Fitting a nanobody to the ribosomal silencing factor RsfS

How can one protein suit a surface that is both greasy and polar? This site on RsfS from Pelosinus mixes aromatic and aliphatic side chains with acids and small hydroxyl groups. A binder has to cover the nonpolar parts while replacing the hydrogen bonds that the polar parts would otherwise make with water.

The target sequence is: MSDTTKTLEEMIVAAAEDKKATDVVVLNVDGVSSVADFYVVCSAKSTIQVQAIADNIEDELKKQGIDLLHKEGHRQGRWILLDFGSGIAHIFVEEEREYYNLERLWGKARAMDSEEQLSENK

The starting nanobody, of 114 residues, is: QVQLVESGGGLVQAGGSLRLSCAASGSVSNLYVVGWYRQAPGKQRELVAAILLESSKLYADSVKGRFTLSRDNAKNTVYLQMNSLKPEDTAVYYCNVGSRGSYWGQGTQVTVSS

The two are predicted to dock like this:
């Protein structure tokens, strides 16, 4: 593994990949969040794996002196949110990732104008 | 299927406040994503704020510090508290769920007079 100074986002990504998270994406959200600068979004096939990924992210960051501020959704394991302040990790079961598509939520807001114009110009 | 009803709009002087409500009905007692959007005359609809899961909140830069989301689980309702309103906040406000919400309600009109 990389053994030099890592950013918060690099540590989250590495910990997620260590537990075989898939479709790992970093989203810049500084234009829509007053607290967080980025999201790390990733997926897994099962709730057990989602929980394992979330636990590993939390544990690895704690080793680096970074405490979790807030955690939601861990019991169900379908969508777990880990809030580290400037960075937030989102770990989804694949079907929930597709359903709540956070990448498209913000893109939908900007792209919504284009899609609505296209629909209206039909 | 998610059904959301917006309310709480009205006419207010600049600097005033309004509280909008987004009430869920049907099978949506556990809304995981609620987004507030607005559309001003002659402008495209834009995301204003969103609440993710139970408590994670996001705000557009244009409303940071002035608008506040909250959730009342007993009433299955999400509120948008709008303070220090400006004429440029004049719009129809809508709530919607996630990227899969395809239904837009009537919205609630907010008009801020100078």
């Amino acid at each position: 593994m990389s053994d030099t100074t890592k950013t918060l986002e690099e540590m989250i990504v590495a910990a997620a990949e260590d537990k075989k998270a898939t479709d790992v994406v970093v989203l810049n959200v500084d234009g829509v969040s007053s607290v967080a600068d980025f999201y790390v979004v990733c997926s897994a096939k099962s709730t057990i794996q989602v929980q394992a990924i979330a636990d590993n992210i939390e544990d690895e960051l704690k080793k680096q002196g970074i405490d979790l501020l807030h955690k939601e959704g861990h019991r169900q394991g379908r969508w777990i949110l880990l809030d580290f302040g400037s960075g937030i990790a989102h770990i989804f079961v694949e079907e929930e990732r597709e359903y709540y598509n956070l990448e498209r939520l913000w893109g939908k807001a900007r792209a919504m104008d284009s899609e609505e114009q296209l629909s209206e110009n039909k | 299927q998610v059904q959301l009803v917006e309310s709480g709009g009205g006419l207010v002087q600049a600097g005033g406040s309004l509280r909008l409500s987004c009430a869920a009905s049907g099978s949506v007692s556990n809304l995981y994503v609620v987004g507030w959007y607005r559309q001003a005359p002659g402008k495209q609809r834009e995301l204003v704020a969103a609440i993710l899961l139970e408590s994670s909140k996001l705000y557009a830069d244009s409303v940071k510090g002035r608008f506040t989301l909250s959730r009342d689980n007993a009433k299955n309702t999400v509120y948008l508290q709008m303070n220090s309103l400006k004429p440029e906040d004049t719009a129809v406000y809508y709530c919607n769920v996630g990227s899969r919400g395809s239904y837009w309600g009537q919205g609630t009109q907010v008009t801020v007079s100078s």

All structures here are computed, and each effect comes from a model's assessment of the interface, not from measurement. Numbering runs sequentially along each chain, without an antibody scheme. Every replacement is in the binder, and each step is compared with the reference, the best design so far.

In the starting binder's CDR2 loop, Leu53 lies against target Glu72, Trp79 and Leu81, and Ser55 hydrogen-bonds to target His70 and Glu72. Binder Leu58 touches target Ser33, Tyr39 and Trp106, while Tyr59 pairs its backbone with target Val32. Are Leu53Val, Ser55Asn, Leu58Gly and Tyr59Phe together tolerated? No, predicted affinity is lost, and the reference stays. The model cannot place this variant reliably. Shortening both leucines may remove useful packing, but no one replacement can be blamed.

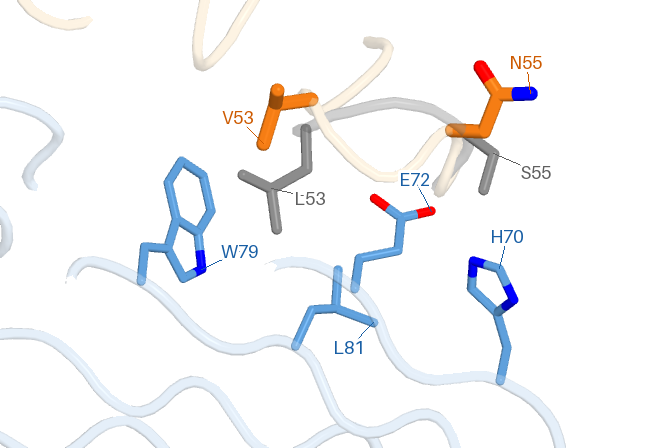
Leu53Val and Ser55Asn, laid onto the earlier pose near target His70, Glu72, Trp79 and Leu81, with old side chains gray, new ones orange and target residues blue. Only one of the repeated predictions is pictured each time, with dashes for its possible hydrogen bonds; the text counts only contacts that most of the models share.

Leu58Ile alone reshapes the side chain that meets target Ser33, Tyr39 and Trp106. Does this variant bind less well than the reference? No, it is predicted to bind about as well, and is not kept. The isoleucine holds only target Trp106, and binder Leu52 leaves target Tyr39, so those lost contacts seem to count for little in this pose.

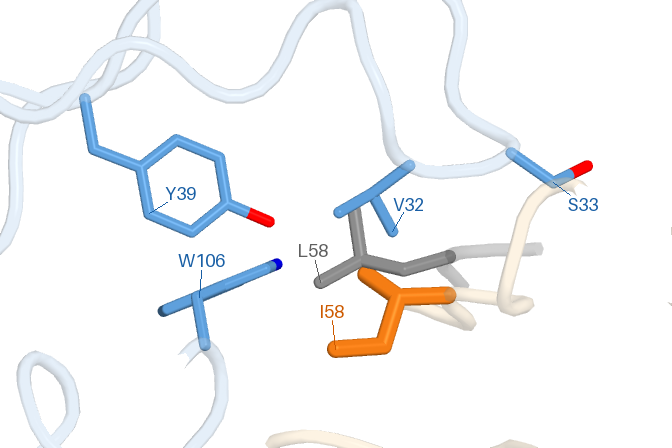
Leu58Ile beside target Val32, Ser33, Tyr39 and Trp106.

Binder Tyr32, in CDR1, rests on target Trp79 and Tyr100, and Leu52 on target Tyr39, Trp79 and Leu102. Binder Leu53 and Ser55 both meet target Glu72. True or false: Tyr32Asn, Leu52Ile, Leu53Arg and Ser55Ile together would outperform the reference? True, by prediction, and all four are carried forward.

The pose shifts. Binder Arg53 keeps the leucine's packing while adding a salt bridge to target Glu72 and a hydrogen bond to the Trp79 backbone. Arginine plausibly suits this spot because it has a greasy stem and a charged tip. Binder Ile55 covers target His70, Leu81 and Asp83, Asn32 hydrogen-bonds to target Tyr100, and Ile52 stays on target Tyr39 and Trp79. The credit belongs to the set.

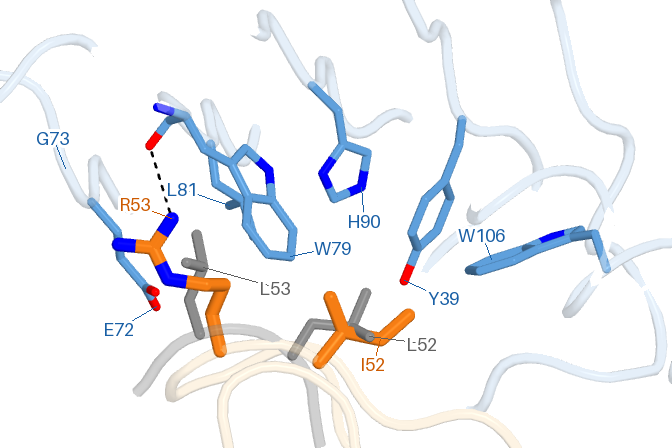
Leu52Ile and Leu53Arg among target Tyr39, Glu72, Gly73, Trp79, Leu81, His90 and Trp106.

Binder Ser56, in CDR2, hydrogen-bonds to target Tyr39. Is Ser56Asp tolerated without loss of affinity? Yes, and predicted affinity even improves, making this the reference. The aspartate bonds to target Ser33, Ser34 and Tyr39 and to the Ser34 backbone, and nestles against Val35 and Ile88. Binder Lys57 also begins pairing with the backbone of target Ser34. A carboxylate can accept hydrogen bonds from several directions, which probably suits this cluster of donors.

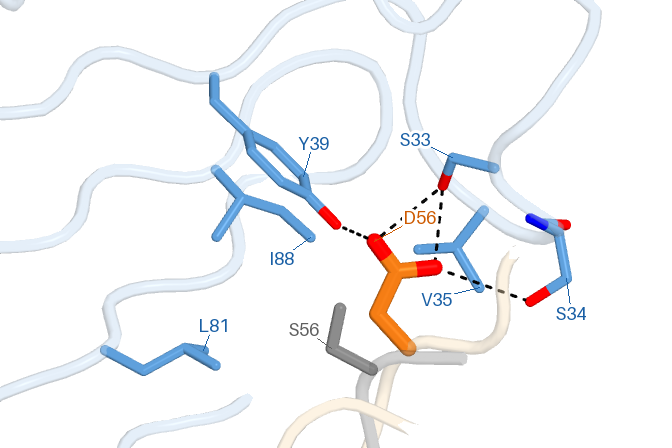
Ser56Asp with target Ser33, Ser34, Val35, Tyr39, Leu81 and Ile88.

Binder Asn32 touches target Trp79 and hydrogen-bonds to Tyr100. Does Asn32Tyr, which restores the original residue, bind less well? No, about equally well in the model, and the asparagine stays. Tyrosine contacts both target rings without the hydrogen bond. That bond therefore seems dispensable, and the earlier gain probably owes more to the CDR2 replacements.

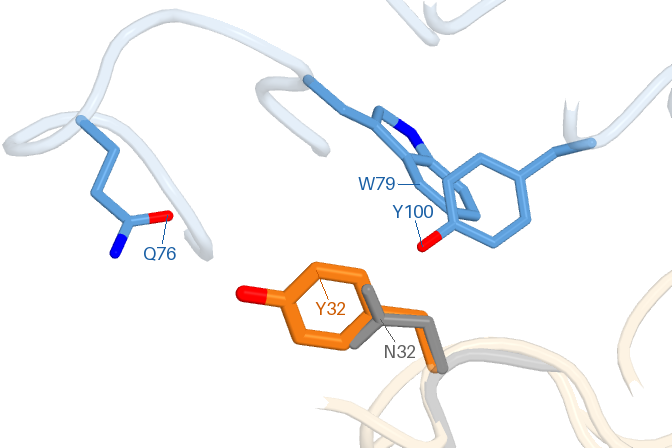
Asn32Tyr near target Gln76, Trp79 and Tyr100.

Binder Ile52 now touches target Tyr39, Trp79 and Leu105, Glu54 bonds through its backbone to target Glu72, and Leu58 leans on target Val32 and Ser33. Would Ile52Ala, Glu54His and Leu58Asp together outperform the reference? No, they are predicted to fall far short and are dropped. No dependable pose emerges. Shrinking one hydrophobic side chain and charging another may undermine the packing, though the histidine could also contribute.

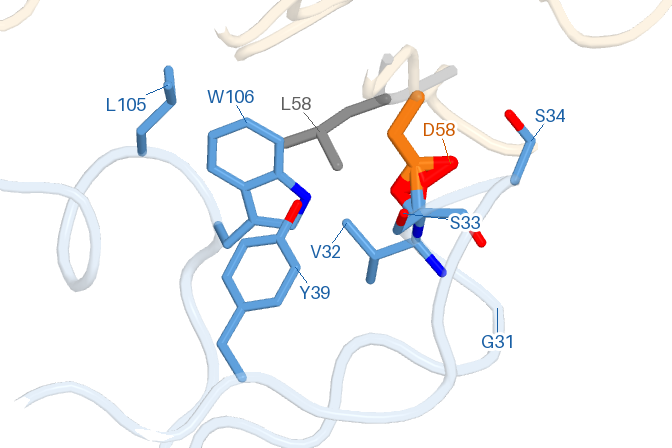
Leu58Asp with target Gly31, Val32, Ser33, Ser34, Tyr39, Leu105 and Trp106.

In CDR3, binder Arg100 lies against target Tyr99. Is Arg100Ala tolerated? Yes, with predicted affinity essentially unchanged, so the reference stands. Alanine only grazes target Lys108, which suggests that the arginine's contact contributes little.

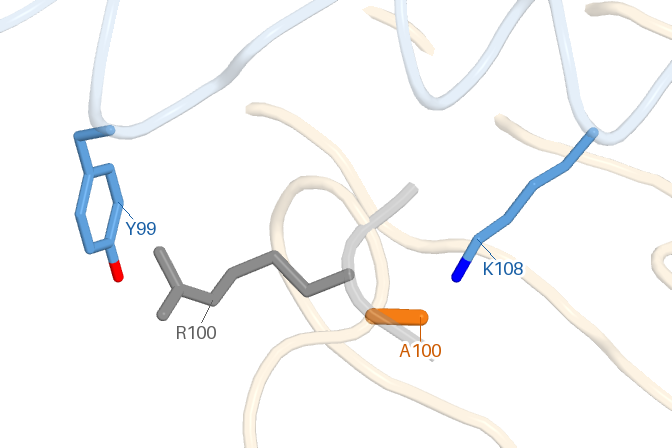
Arg100Ala near target Tyr99 and Lys108.

Binder Arg53 forms its salt bridge with target Glu72, Leu58 meets target Val32 and Ser33, Ser99 bonds to the backbone of target Tyr100, and Ser102 has no lasting partner. Does a variant with Arg53Tyr, Leu58Phe, Ser99Leu and Ser102Gly bind less well? Yes, the model expects so, and it is set aside. Binder Phe58 reaches target Trp106 and Ala109, and Leu99 reaches target Arg104 and Leu105. However, Tyr53 cannot form the salt bridge, and binder Glu54 also lets go of target Glu72. The new packing may not repay these polar losses.

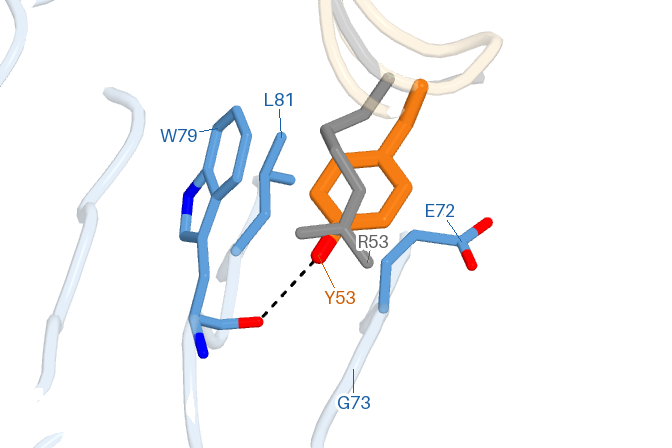
Arg53Tyr against target Glu72, Gly73, Trp79 and Leu81.

Binder Asp56 bonds to target Ser33, Ser34 and Tyr39, Tyr59 pairs with the target Val32 backbone, and Ser102 is free. True or false: Asp56Asn, Tyr59Ser and Ser102Gly together would beat the reference? False, predicted binding is far weaker, and none is kept. In a shifted pose, binder Ser59 retains the backbone pairing, but Asn56 holds only target Tyr39, and binder Lys57 releases target Ser34. An amide trades one accepting oxygen for a donor and has no charge, making it the likeliest, though unproven, cause.

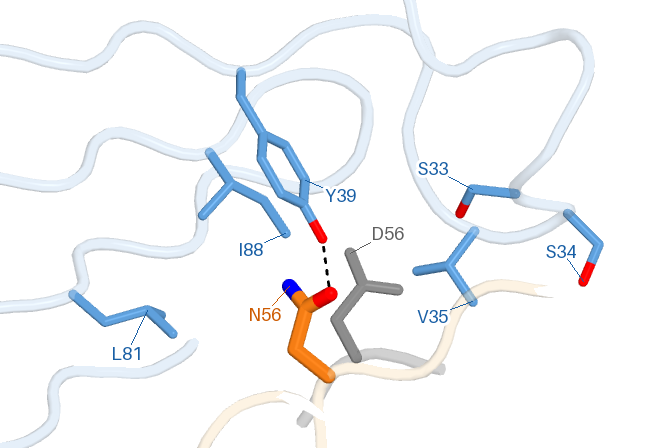
Asp56Asn with target Ser33, Ser34, Val35, Tyr39, Leu81 and Ile88.

Binder Asn32 meets target Trp79 and Tyr100, Glu54 meets target Glu72, and Asp56 and Lys57 both bond to target Ser34. Can affinity survive Asn32Trp, Glu54His, Asp56Leu and Lys57Leu intact? No, it falls in the prediction, and the reference remains. Binder His54 hydrogen-bonds to target Glu72, but Trp32 misses target Trp79. Binder Leu56 settles on target Tyr39, Leu81 and Ile88, and neither new leucine bonds to target Ser34. Nonpolar contact seems a poor substitute for that network.

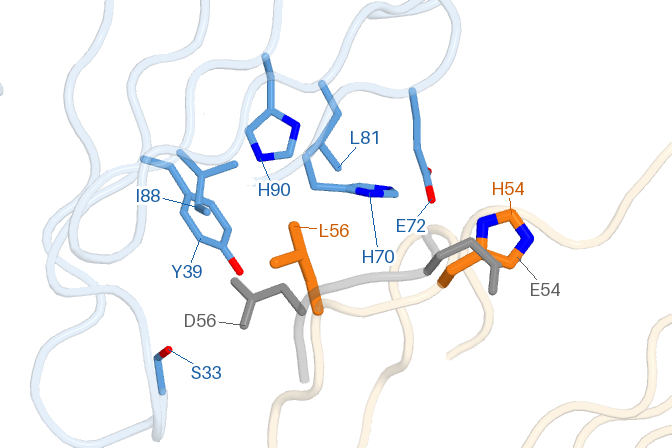
Asp56Leu and Glu54His among target Ser33, Tyr39, His70, Glu72, Leu81, Ile88 and His90.

Binder Ile55 covers target His70, Leu81 and Asp83, Tyr59 pairs with target Val32, and Gly98 brushes target Leu105. Do Ile55Tyr, Tyr59Phe and Gly98Leu together weaken binding? Yes, according to the model, so they are dropped. Binder Phe59 keeps its pairing and Leu98 makes only glancing contact. Binder Tyr55 reaches target Val35 and Ile88 and hydrogen-bonds to Asp83, yet the backbone bonds from binder positions 54 and 55 to target Glu72 vanish. The larger ring may push the loop out of place.

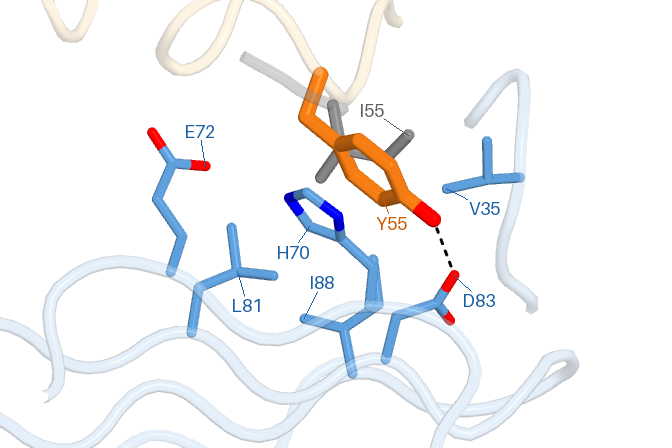
Ile55Tyr with target Val35, His70, Glu72, Leu81, Asp83 and Ile88.

Binder Leu58 rests on target Val32 and Ser33, with its neighbors changed since the start. Would Leu58Ile now outperform the reference? No, it is predicted to underperform, and leucine stays. The isoleucine touches only target Val32, and binder Ile52 loses target Tyr39. Similar losses were harmless before, so the shifted pose may be less forgiving of a branch close to the backbone.

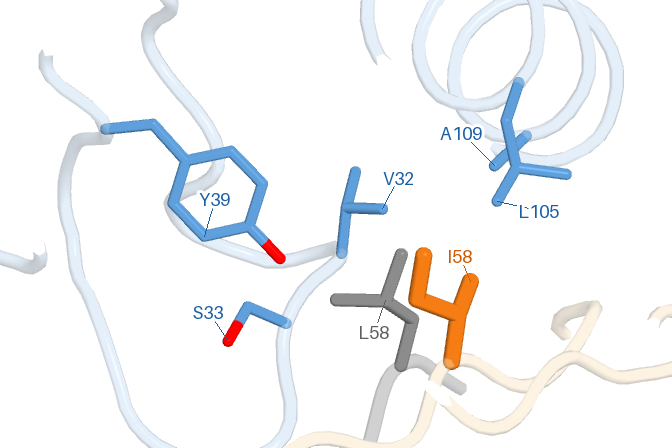
Leu58Ile near target Val32, Ser33, Tyr39, Leu105 and Ala109.

Binder Val33 sits on target Trp79 and Tyr100, Arg53 pairs with target Glu72, Arg100 touches target Tyr99, and Ser102 is unengaged. Are Val33Trp, Arg53Tyr, Arg100Lys and Ser102Thr tolerated together? No, computed affinity drops, and the set is rejected. The pose moves, with binder Trp33 reaching target Leu105 and the new CDR3 residues making little contact. As in the other Tyr53 variant, the salt bridge and binder Glu54's hold on target Glu72 are both gone, a plausible common cause.

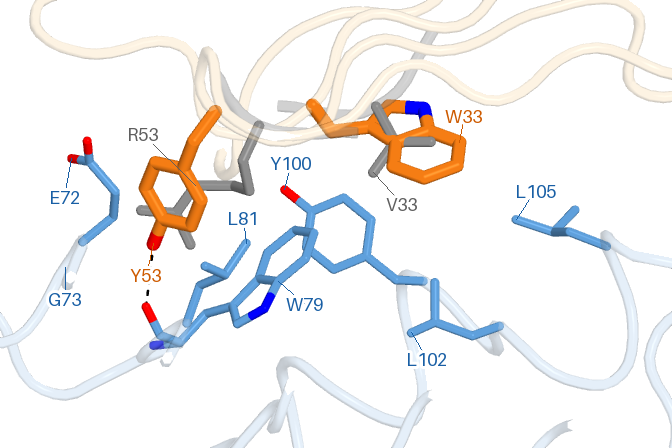
Arg53Tyr and Val33Trp among target Glu72, Gly73, Trp79, Leu81, Tyr100, Leu102 and Leu105.

Binder Lys57 uses its backbone to bond to target Ser34, Gly98 skims target Leu105, and Gly101 has no steady partner. Does a variant with Lys57Thr, Gly98Gln and Gly101Arg bind less well? No, it is predicted to bind better and becomes the reference. Binder Thr57 keeps the backbone bonds, Gln98 bonds to the target Tyr99 backbone, and Arg101 remains free. Binder Asp56 gains the target Val35 backbone, and Leu58 gains target Leu105. Threonine favors an extended backbone and may steady the pairing, but its share cannot be separated from the others.

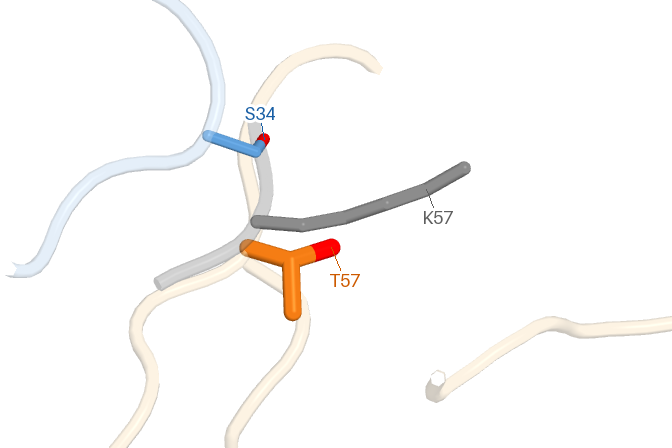
Lys57Thr beside target Ser34.

Binder Leu58 now touches target Val32, Ser33 and Leu105. True or false: Leu58Met would do better? False, modelled binding is weaker, so leucine remains. Methionine exchanges target Ser33 for Tyr39, binder Asp56 loses its bond to target Val35, and binder Glu54 comes close to the like charge of target Glu72. Leucine's shape may matter for seating the rest of the loop.

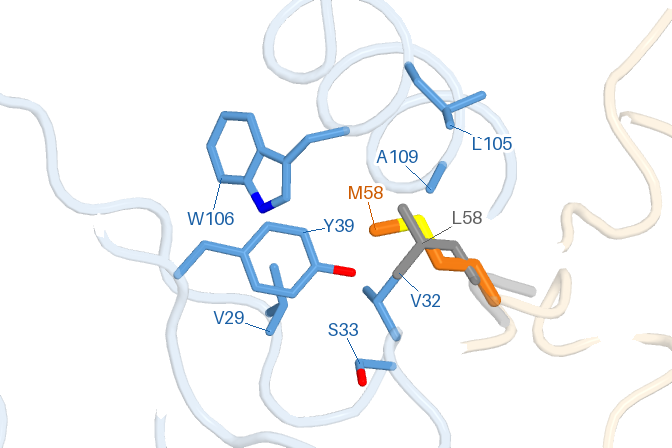
Leu58Met among target Val29, Val32, Ser33, Tyr39, Leu105, Trp106 and Ala109.

Binder Ser99 makes only slight contact with target Tyr99 and Tyr100. Is Ser99Gly tolerated? Yes, predicted affinity even rises, and glycine is carried forward. Its contact is just as slight, while binder Ile55 gains target Ile88 and Ile52 loses target Tyr39 and Leu105. The contacts do not explain the gain, although glycine may let CDR3 bend more comfortably.

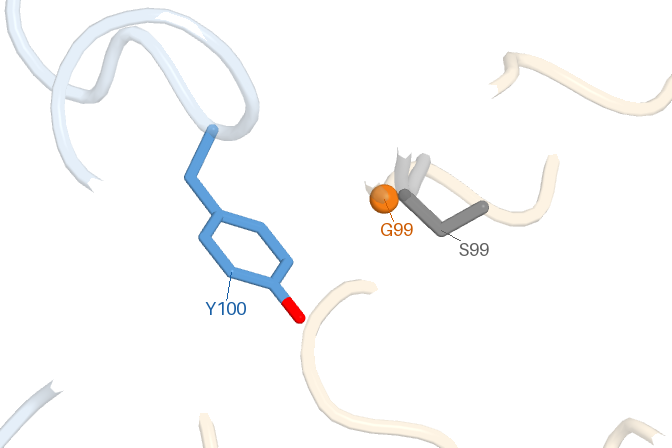
Ser99Gly near target Tyr100.

Binder Asp56 bonds into the target's Ser33 to Val35 loop, Leu58 and Tyr59 meet target Val32, and Gly99 grazes target Tyr99 and Tyr100. Do Asp56Leu, Leu58Val, Tyr59Val and Gly99Leu together bind less well? Yes, far less well by prediction, and they are discarded. The pose changes, binder Leu56 offers packing without hydrogen bonds, and Val59 loses the backbone pairing. Binder Leu47 and Ala50 also leave target Leu105. New CDR1 bonds to target Tyr99 and Tyr100 apparently cannot compensate.

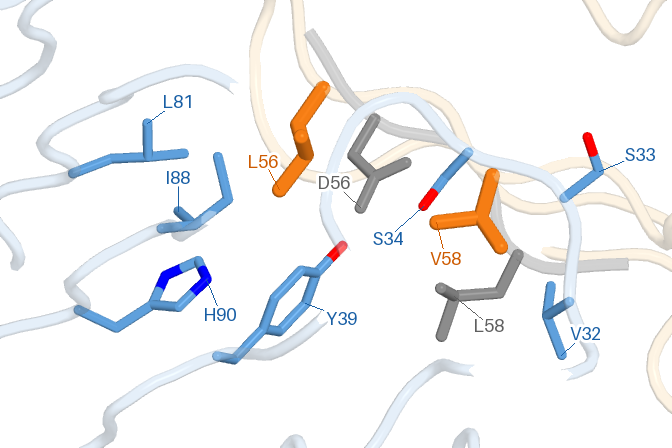
Asp56Leu and Leu58Val with target Val32, Ser33, Ser34, Tyr39, Leu81, Ile88 and His90.

Binder Asn32, Ile52 and Arg53 all touch target Trp79, with the arginine also bridging to target Glu72. Would Asn32Leu, Ile52Ser and Arg53Trp together outperform the reference? No, they are expected to do far worse and are not kept. The model finds no trustworthy placement. Losing both the charge pair and the isoleucine's packing is a reasonable guess at why.

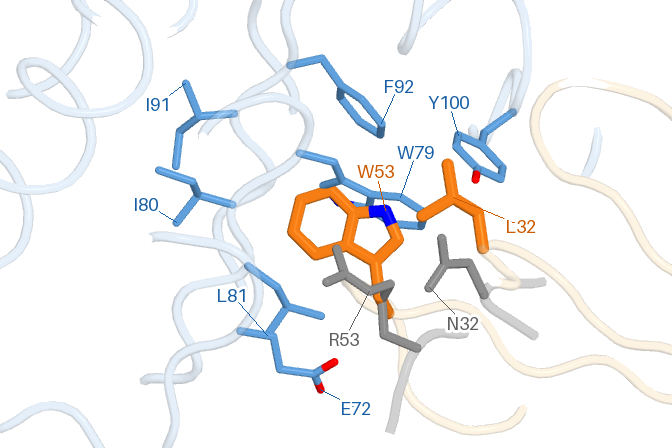
Arg53Trp and Asn32Leu, laid onto the earlier pose near target Glu72, Trp79, Ile80, Leu81, Ile91, Phe92 and Tyr100.

Binder Val33 rests on target Trp79 and Tyr100, and Ile55 on target His70, Leu81, Asp83 and Ile88. Binder Thr57 bonds to target Ser34, and Leu58 meets target Val32, Ser33 and Leu105. Are Val33Phe, Ile55Val, Thr57Gln and Leu58Met tolerated together? No, much predicted affinity is lost, and the reference holds. Binder Phe33 leaves the rings for target Leu105, Val55 falls short of target Ile88, Gln57 keeps only the backbone pairing, and Met58 touches just target Val32. Several small misfits probably add up.

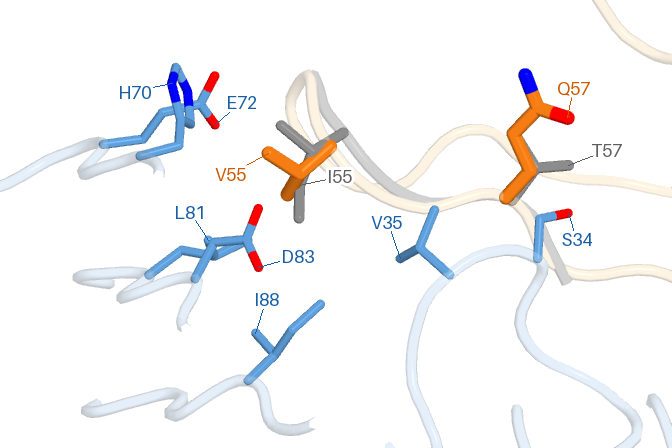
Ile55Val and Thr57Gln with target Ser34, Val35, His70, Glu72, Leu81, Asp83 and Ile88.

The best design overall carries Tyr32Asn, Leu52Ile, Leu53Arg, Ser55Ile, Ser56Asp, Lys57Thr, Gly98Gln, Ser99Gly and Gly101Arg. Its interface is modelled with confidence, and it is predicted to bind far better than the start.

Its sequence is: QVQLVESGGGLVQAGGSLRLSCAASGSVSNLNVVGWYRQAPGKQRELVAAIIREIDTLYADSVKGRFTLSRDNAKNTVYLQMNSLKPEDTAVYYCNVQGRRSYWGQGTQVTVSS

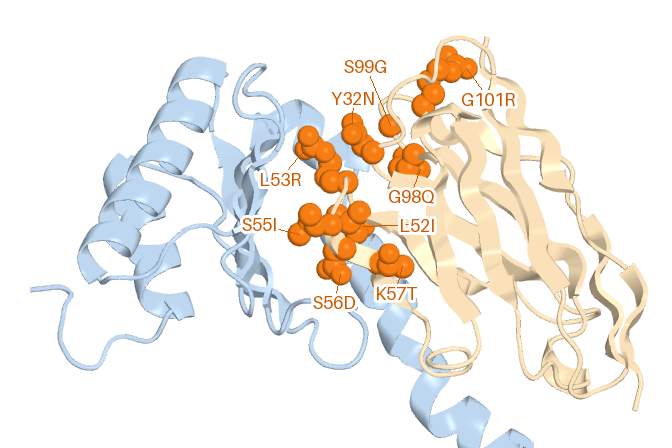
The whole final complex, with the target pale blue, the binder pale orange and side chains that differ from the start as orange spheres.

What does this target want? The predictions favor an interface carried by CDR2. The clearest preference is for aspartate at binder position 56, accepting hydrogen bonds from target Ser33, Ser34, Tyr39 and the nearby backbone. Beside it, they favor backbone pairing from binder 57 and 59 to target Ser34 and Val32, with leucine at 58 between them. On evidence from combined replacements, they also favor arginine at binder 53, spanning target Trp79 and Glu72, and isoleucines at 52 and 55, against target Trp79 and the Leu81 patch.

Outside CDR2, the favored design has a compact valine at binder 33 on target Trp79 and Tyr100, framework Leu47 on the target's Leu105 helix, and glycine at binder 99. Binder 32 accepts asparagine or tyrosine, and alanine can stand in at 100 where tested. The predictions disfavor combinations that remove the charge at binder 53 or 56, shrink 52 or 58, or put rings at 33 or 55. Extra packing does not appear to repay the loss of well-placed polar bonds.